Reshaping a minibinder against an FAD-binding oxidoreductase

The surface covered by this 93-residue minibinder was an arginine-rich strand, with neighbouring loops and helices, on an FAD-binding oxidoreductase from Alphaproteobacteria. However plausible they may look, all the structures and binding effects here were computed, not measured.

The target: KDTTTLTLRAERRAMRWRPGQFAFFRAPEAGLSEPHPFTIASAPRPDGTLTFSIRGLGGWTRSLPAILRTGTRVQVEGPYGRFNFRKGGARQIWLAGGIGITPFLAWAESLTEAESRDIHLIYCVPTQEEAIGVETLRAAAARNPRFSFEVVVTTRDGRLTAERLIGAVPFAIRQADLWFCGPTGLKDGILKGLKAQGQTPRRVRFEQFEFT

The starting binder: MIRIILKDGESAVVIFRLEDAILTVKIRVRDGIATVNIFKDGRFVERFREEVDPDDTEAVLGVYNDDDGIELHVELGFVDGELVILINVYERR

Co-folded model of the target and the binder:
């Protein structure tokens, strides 16, 4: 599909980051000299590797699979960003649409057995084939019973509704923080539906990379 | 809906006159922190305090609601480098 996943290893010194931060990526040797921000899709790892997940929606990102190969030198500047579930409360809904899954993959990978927050992730994608990182999510759920997730395949199951979200979340929504990353239409639709049901979360935090 | 743009060091007061209540929303931005204090009929009822940084892509929606069916939404986020604050009030029946 149009999503490119890159796993990178630092040649010299790995940058340090918190799960869910973003970094600027450039590849001058491949003609991609302008830095672009992407969310780091992995938690920090002992070997210093990191993963970006990039959807080819614009001209620059759409060209990535054709010009990047194993061994292409890239430059990564960062980390940046304050999107961080650890600043949130004890009950959290993580809602991802499409490539918006990337900060949540990093967050999920960072979860340990000791994590005390109740977390439910809902991951919306058009088709099952477009779902990335599901094995990371399964491993996180296996490590910690307070973390759970589901994948909503919209061409099969229809778009996520507030009713579906209310039925899926195993804790009081009005006492929860909602963390969102994905298309604005999904955010607005879910929030409008939750409001209509008297189930608006006490706090919504969302990451915006779009200009309009 | 009320849309406000504030810079560091600025503040605003917005008053909503509802049928059975008056909501006052006082907003202040100072030293990179946005503070929103909400008053109902002169009594303090809720505060949101958020770090704000024009280089940060995070936006925040804070929600006050009560047993009288009043729901107040305060959204904070940056648009073109300016802190934009959106305030909406709803009544449930």
């Amino acid at each position: 599909k149009d999503t490119t996943t890159l796993t990178l290893r630092a040649e010299r010194r790995a940058m340090r980051w918190r799960p869910g931060q973003f970094a600027f990526f450039r590849a001058p040797e491949a003609g991609l000299s302008e830095p672009h921000p992407f969310t780091i899709a992995s938690a920090p790892r002992p070997d210093g590797t990191l993963t970006f997940s990039i959807r080819g929606l614009g001209g620059w990102t759409r060209s990535l699979p054709a010009i990047l190969r194993t061994g292409t030198r890239v430059q990564v500047e960062g980390p940046y960003g304050r999107f961080n579930f650890r600043k949130g409360g004890a009950r959290q809904i993580w809602l991802a649409g499409g490539i918006g899954i990337t900060p949540f993959l990093a967050w999920a990978e960072s979860l340990t057995e000791a994590e005390s927050r109740d977390i439910h992730l809902i991951y919306c994608v058009p088709t099952q084939e477009e779902a990335i990182g599901v094995e990371t999510l399964r491993a996180a759920a296996a490590r910690n019973p307070r973390f759970s997730f589901e994948v909503v395949v919209t061409t099969r199951d229809g778009r996520l509704t507030a009713e579906r979200l209310i039925g899926a979340v195993p804790f009081a929504i009005r006492q929860a923080d909602l963390w969102f990353c994905g298309p604005t239409g999904l955010k607005d639709g879910i929030l409008k539906g939750l409001k209509a049901q008297g189930q608006t979360p006490r706090r919504v935090r969302f990451e915006q990379f779009e200009f309009t | 809906m009320i849309r406000i743009i504030l810079k560091d060091g600025e503040s605003a007061v917005v008053i909503f006159r509802l049928e059975d209540a008056i909501l006052t929303v006082k907003i202040r931005v100072r030293d990179g922190i946005a503070t929103v204090n909400i008053f109902k009929d002169g009594r303090f009822v809720e505060r949101f305090r958020e770090e704000v940084d024009p280089d940060d892509t995070e936006a925040v929606l804070g929600v006050y609601n009560d047993d009288d069916g009043i729901e107040l939404h305060v959204e904070l986020g940056f648009v073109d480098g300016e802190l934009v604050i959106l305030i909406n009030v709803y009544e449930r029946r």

At the outset, the binder's sixth strand paired with the target's backbone from Arg202 to Phe206, while acidic side chains nearby met the target's Arg82 and Arg205. Each mutant was built on the best design up to that point, the current lead, and compared with it.

1. Let's talk about p.Glu58Ile. The binder's Glu58, in the pairing strand, had rested on the target's Phe83 and formed a salt bridge with Arg205. The replacement was predicted to help binding, and this mutant became the current lead. Isoleucine kept Phe83 and added the target's Phe206 and Glu207. Greasy contact with those rings was probably worth more than the lost charge pair.

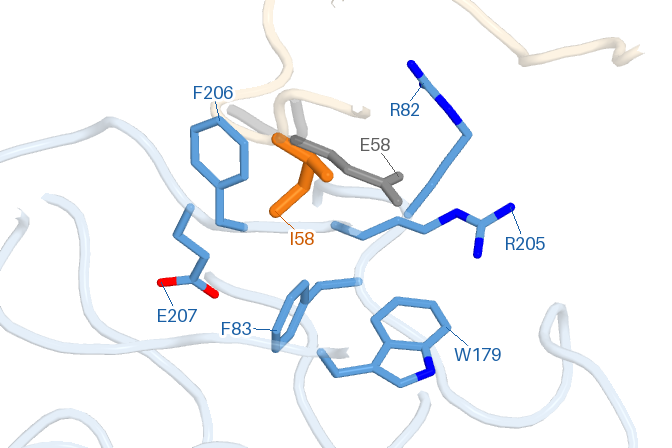
Close-up of p.Glu58Ile, with the old side chain gray, the new one orange, and target residues including Phe83, Arg205, Phe206 and Glu207 blue. Throughout, dashed lines are the polar contacts of just the one model drawn; the discussion ignores those that don't recur across predictions.

2. In p.Ala59Phe + p.Arg92Ile, the binder's Ala59 had paired with the target's Phe206 backbone and touched Phe206 and Gln208; Arg92 had lain against the target's Gly198, near the like-charged Arg174. Swapping these in left a weaker predicted binder. Phenylalanine found no new partners, isoleucine made no lasting contact, and the binder's Asp56 lost a hydrogen bond to the target's Arg82. Either replacement could have been responsible.

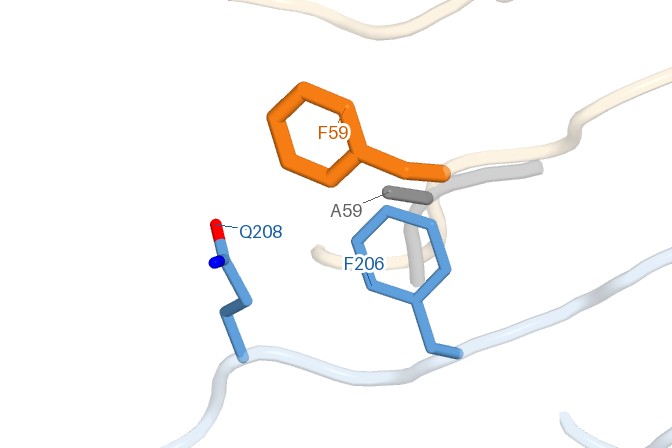
Close-up of p.Ala59Phe with the target's Phe206 and Gln208.

3. With p.Glu71Asp we came to the binder's seventh strand, where Glu71 had touched and hydrogen-bonded to the target's Thr200. The change seemed to hurt predicted binding badly. Aspartate had no steady partner, and the binder's Ile58 and Glu75 came off the target's Phe206. The charge was unchanged, so the shorter reach was the likely problem.

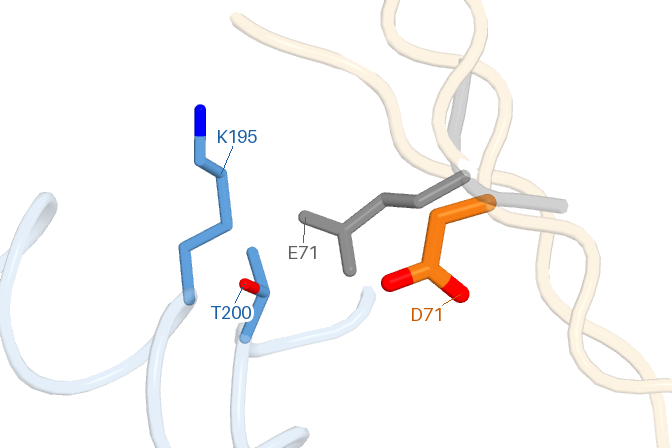
Close-up of p.Glu71Asp with the target's Lys195 and Thr200.

4. In p.Leu61Met + p.Glu71Asn, the binder's Leu61 had met the target's Val204 through both backbone and side chain, and Glu71 had held Thr200. When the binder took on both, its predicted engagement was severely impaired. No reliable bound structure emerged. Asparagine, as short as aspartate, may have missed Thr200, but this pair could not separate the effects.

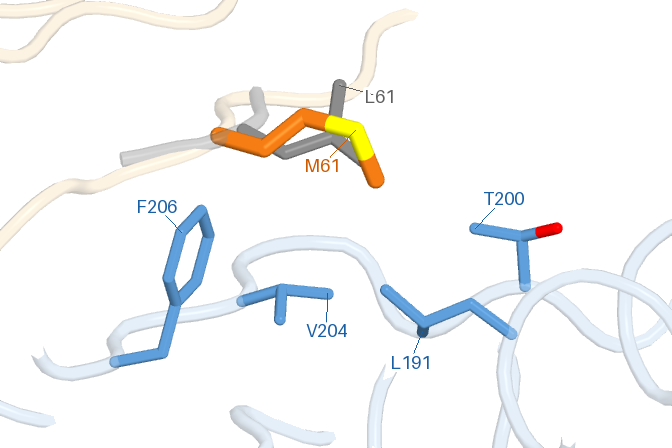
Close-up of p.Leu61Met with the target's Leu191, Thr200, Val204 and Phe206.

5. The replacement p.Glu50Tyr lay in the binder's fifth strand, where the glutamate had formed a salt bridge with the target's Arg205. Under it, the modelled interface became much weaker. The binder could not be placed with confidence, plausibly because a neutral ring could not balance the arginine's charge.

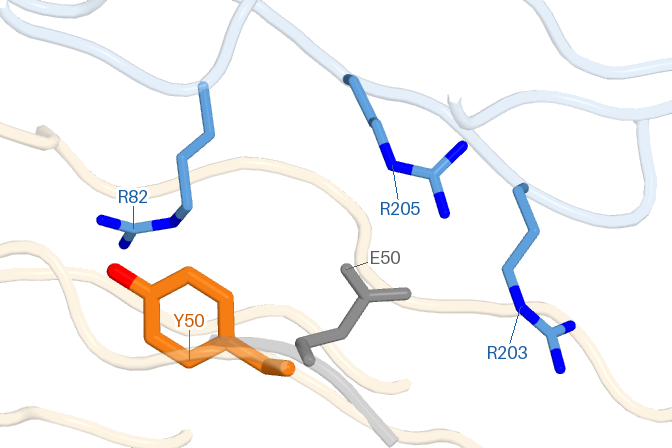
Close-up of p.Glu50Tyr, laid onto the earlier design's pose, with the target's Arg82, Arg203 and Arg205.

6. Let's turn to p.Leu61Ile, at the binder's leucine that lay against the target's Val204. It was predicted to hurt binding greatly. No convincing arrangement was found. Isoleucine is as greasy as leucine but branches nearer the backbone, so shape may have mattered.

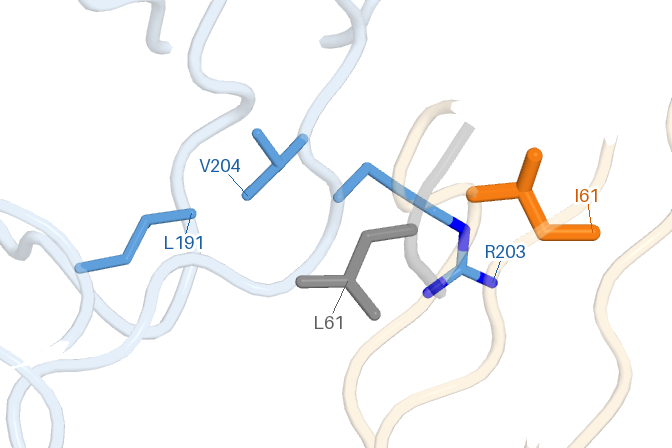
Close-up of p.Leu61Ile, laid onto the earlier design's pose, with the target's Leu191, Arg203 and Val204.

7. For p.Tyr90Glu, the old tyrosine, in the binder's eighth strand, had leaned on the target's helical Lys195. Swapping in glutamate left a far weaker predicted binder. Its position was uncertain. An acid beside a lysine sounded attractive, but the tyrosine's particular fit probably counted for more.

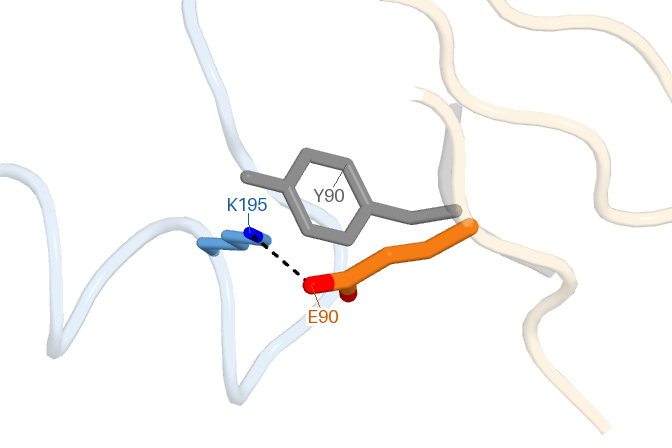
Close-up of p.Tyr90Glu with the target's Lys195.

8. In p.Asp66Asn, the binder's aspartate had only grazed the target's Arg174. The change seemed very harmful to predicted binding. No dependable complex emerged, which so faint a contact hardly explained; longer-range attraction to this basic surface may have been lost.

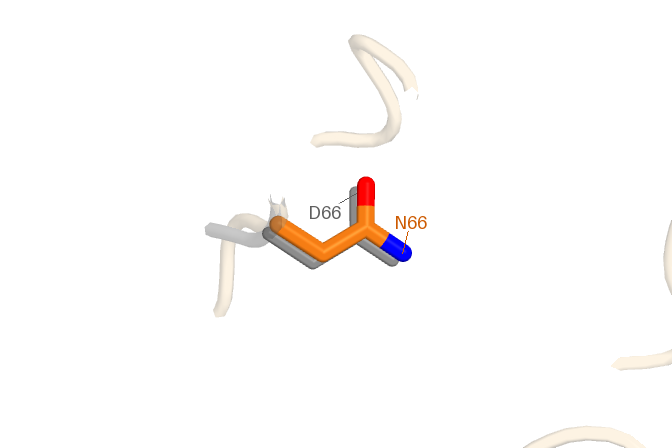
Close-up of p.Asp66Asn, laid onto the earlier design's pose, with no target residue near enough to draw.

9. With p.Glu50Leu we returned to the binder's salt bridge with the target's Arg205. Once the binder took on leucine, its expected engagement was sharply impaired. The docking was again unresolved. Aromatic and aliphatic side chains had now both fared poorly, suggesting that the charge mattered.

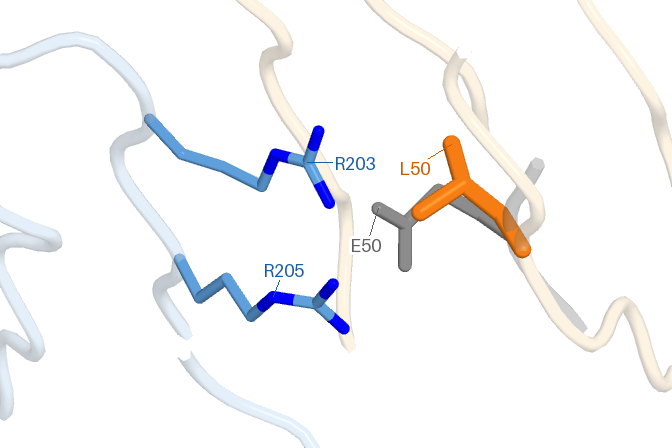
Close-up of p.Glu50Leu with the target's Arg203 and Arg205.

10. In p.Glu46Ala + p.Asp53Pro, the binder's Glu46 had formed salt bridges with the target's Arg202 and Arg203, and Asp53, in a loop, with Arg82. Under this pair, the computed interface became far weaker. No trustworthy placement remained. Lost charge or a proline-stiffened loop could have been the cause; neither replacement was tested alone.

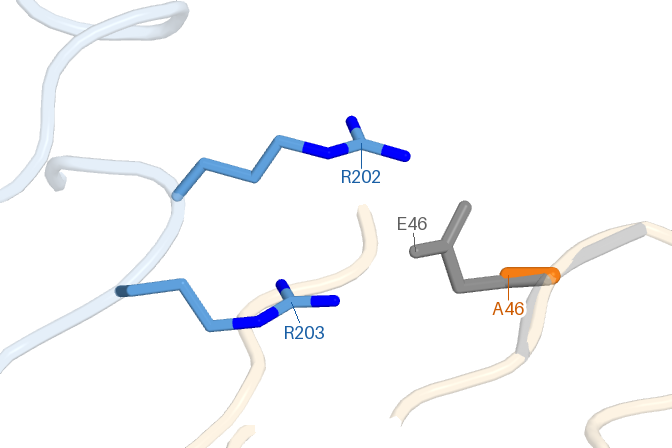
Close-up of p.Glu46Ala, laid onto the earlier design's pose, with the target's Arg202 and Arg203.

11. Let's consider p.Tyr90Trp, again where the binder's tyrosine rested on the target's Lys195. It was predicted to hurt binding severely. The model gave no clear complex. Together with the glutamate result, this suggested that tyrosine's size or hydroxyl mattered, beyond simply having a ring.

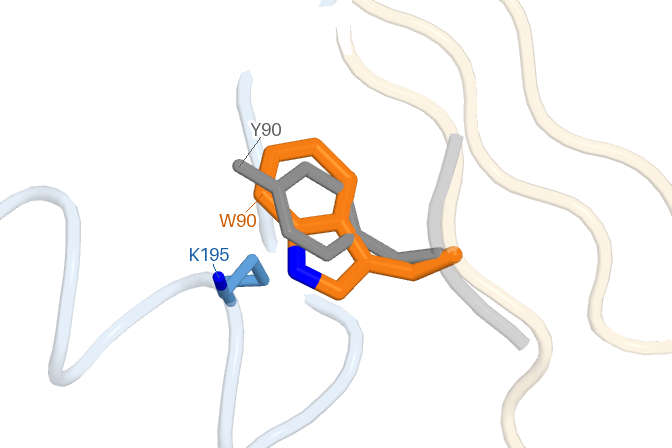
Close-up of p.Tyr90Trp, laid onto the earlier design's pose, with the target's Lys195.

12. In p.Val52Arg + p.Leu61Phe, the binder's loop residue Val52 had no regular partner, while Leu61 lay on the target's Val204. Swapping these in left a much weaker predicted binder. It had no well-defined position. Arginine may have been repelled by the basic surface, or the rigid ring may have fitted poorly.

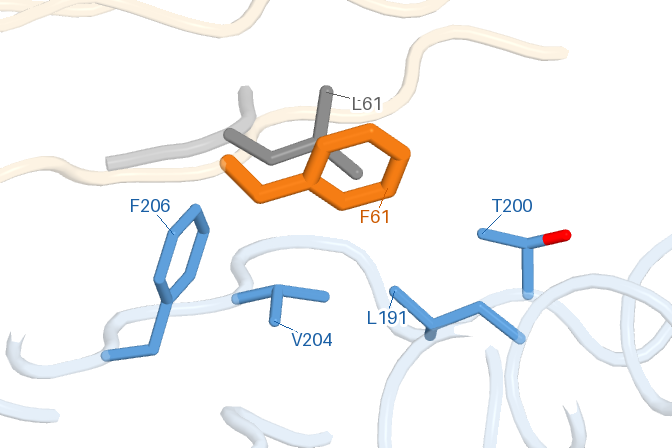
Close-up of p.Leu61Phe, laid onto the earlier design's pose, with the target's Leu191, Thr200, Val204 and Phe206.

13. For p.Asn65Gln, the binder's asparagine had sat against the target's Arg174. The change seemed to hurt considerably in the prediction. No secure binding mode was found. Glutamine keeps the amide, so its extra length was suspect, though the contacts offered no explanation.

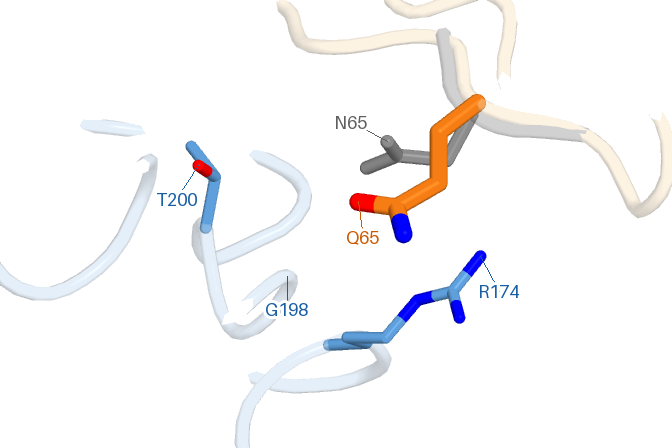
Close-up of p.Asn65Gln, laid onto the earlier design's pose, with the target's Arg174, Gly198 and Thr200.

14. In p.Leu61Met + p.Gly62Leu, the binder's Leu61 had contacted the target's Val204, and Gly62 had just brushed Arg202 and Arg203. When the binder took on both, its predicted engagement was enhanced, making this the current lead. Methionine kept Val204 and reached the target's Leu191, while the new leucine lay against Arg203. Both plausibly filled space, and leucine suits a strand better than glycine, but neither could be credited alone. Methionine's presence here did point toward p.Glu71Asn as the trouble in mutant 4.

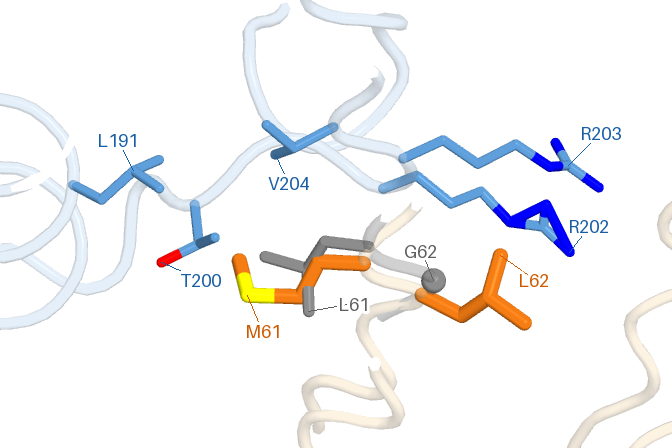
Close-up of p.Leu61Met + p.Gly62Leu with the target's Leu191, Thr200, Arg202, Arg203 and Val204.

15. The replacement p.Leu62Tyr altered the binder's new leucine, which rested on the target's Arg203. Under it, the modelled interface became much weaker. Tyrosine still touched Arg203, but the binder's Phe48 lost Arg202 and Arg203, and Glu50 lost a salt bridge to Arg203. The larger ring probably crowded its neighbours out.

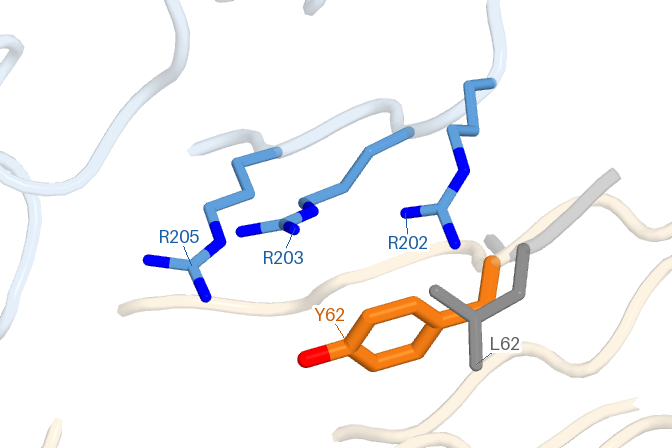
Close-up of p.Leu62Tyr with the target's Arg202, Arg203 and Arg205.

16. Let's look at p.Glu46Asp. In the current lead, the binder's Glu46 had a salt bridge with the target's Arg202. The replacement was predicted to help binding, and it was carried forward. Aspartate kept the bridge; elsewhere, the binder's Glu75 met the target's Phe211, and the Phe78 backbone hydrogen-bonded to Gln208. A shorter acid may have allowed better seating, though the link to those distant contacts was unclear.

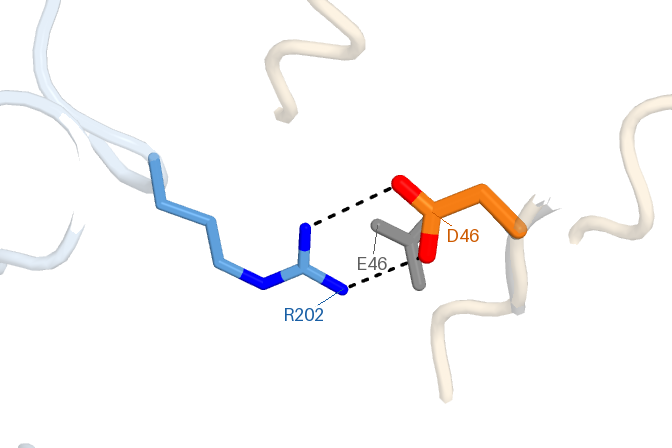
Close-up of p.Glu46Asp with the target's Arg202.

17. For p.Met61Lys, the binder's methionine had nestled against the target's Leu191 and Val204. Swapping in lysine left a far weaker predicted binder. The backbone bond to Val204 survived, but the side-chain packing vanished, probably because a charged tip was ill suited to this greasy patch.

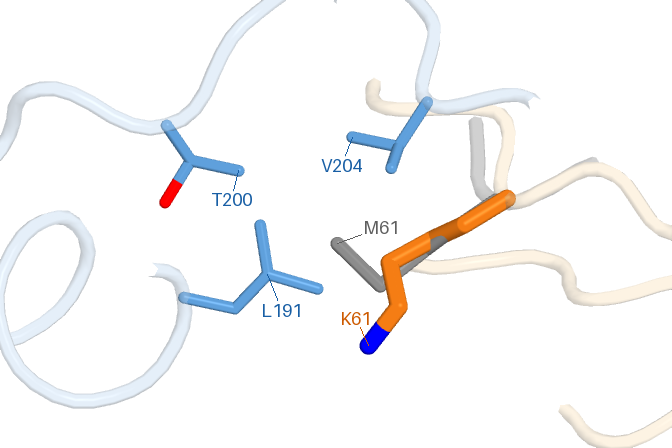
Close-up of p.Met61Lys with the target's Leu191, Thr200 and Val204.

The best design overall was mutant 16, carrying p.Glu46Asp + p.Glu58Ile + p.Leu61Met + p.Gly62Leu. It was predicted to bind far better than the starting design, with a confidently modelled interface.

Its sequence: MIRIILKDGESAVVIFRLEDAILTVKIRVRDGIATVNIFKDGRFVDRFREEVDPDDTIAVMLVYNDDDGIELHVELGFVDGELVILINVYERR

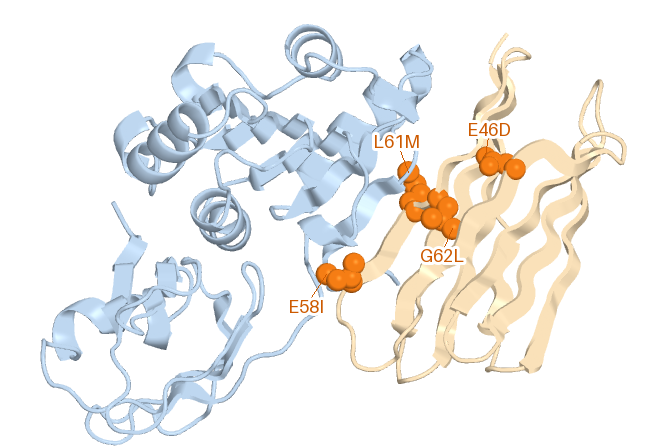
The whole final complex, with the target pale blue, the binder pale orange, and side chains that differ from the start as orange spheres.

So what did this target want? The predictions favored a paired strand, with binder residues 57, 59, 61 and 63 bonding to the backbone of the target's Gln208, Phe206, Val204 and Arg202. Along it they favored hydrophobic side chains of particular shapes: Ile58 on the target's Phe83 and Phe206, and, adopted together, Met61 on Leu191 and Val204 and Leu62 on Arg203.

Around that core, they favored acids facing the target's arginines: the binder's Asp46 for Arg202, and Glu50 for Arg203 and Arg205. They also favored keeping the binder's long Glu71 for the target's Thr200, Tyr90 for Lys195, and Asn65 and Asp66 near Arg174.

What they discouraged on the binder was neutralizing Glu50 or Asp66, shortening Glu71, lengthening Asn65, exchanging Tyr90 for glutamate or tryptophan, and placing isoleucine or lysine at 61 or tyrosine at 62. Even conservative replacements could carry a large predicted cost, so reach and shape deserved as much attention as charge.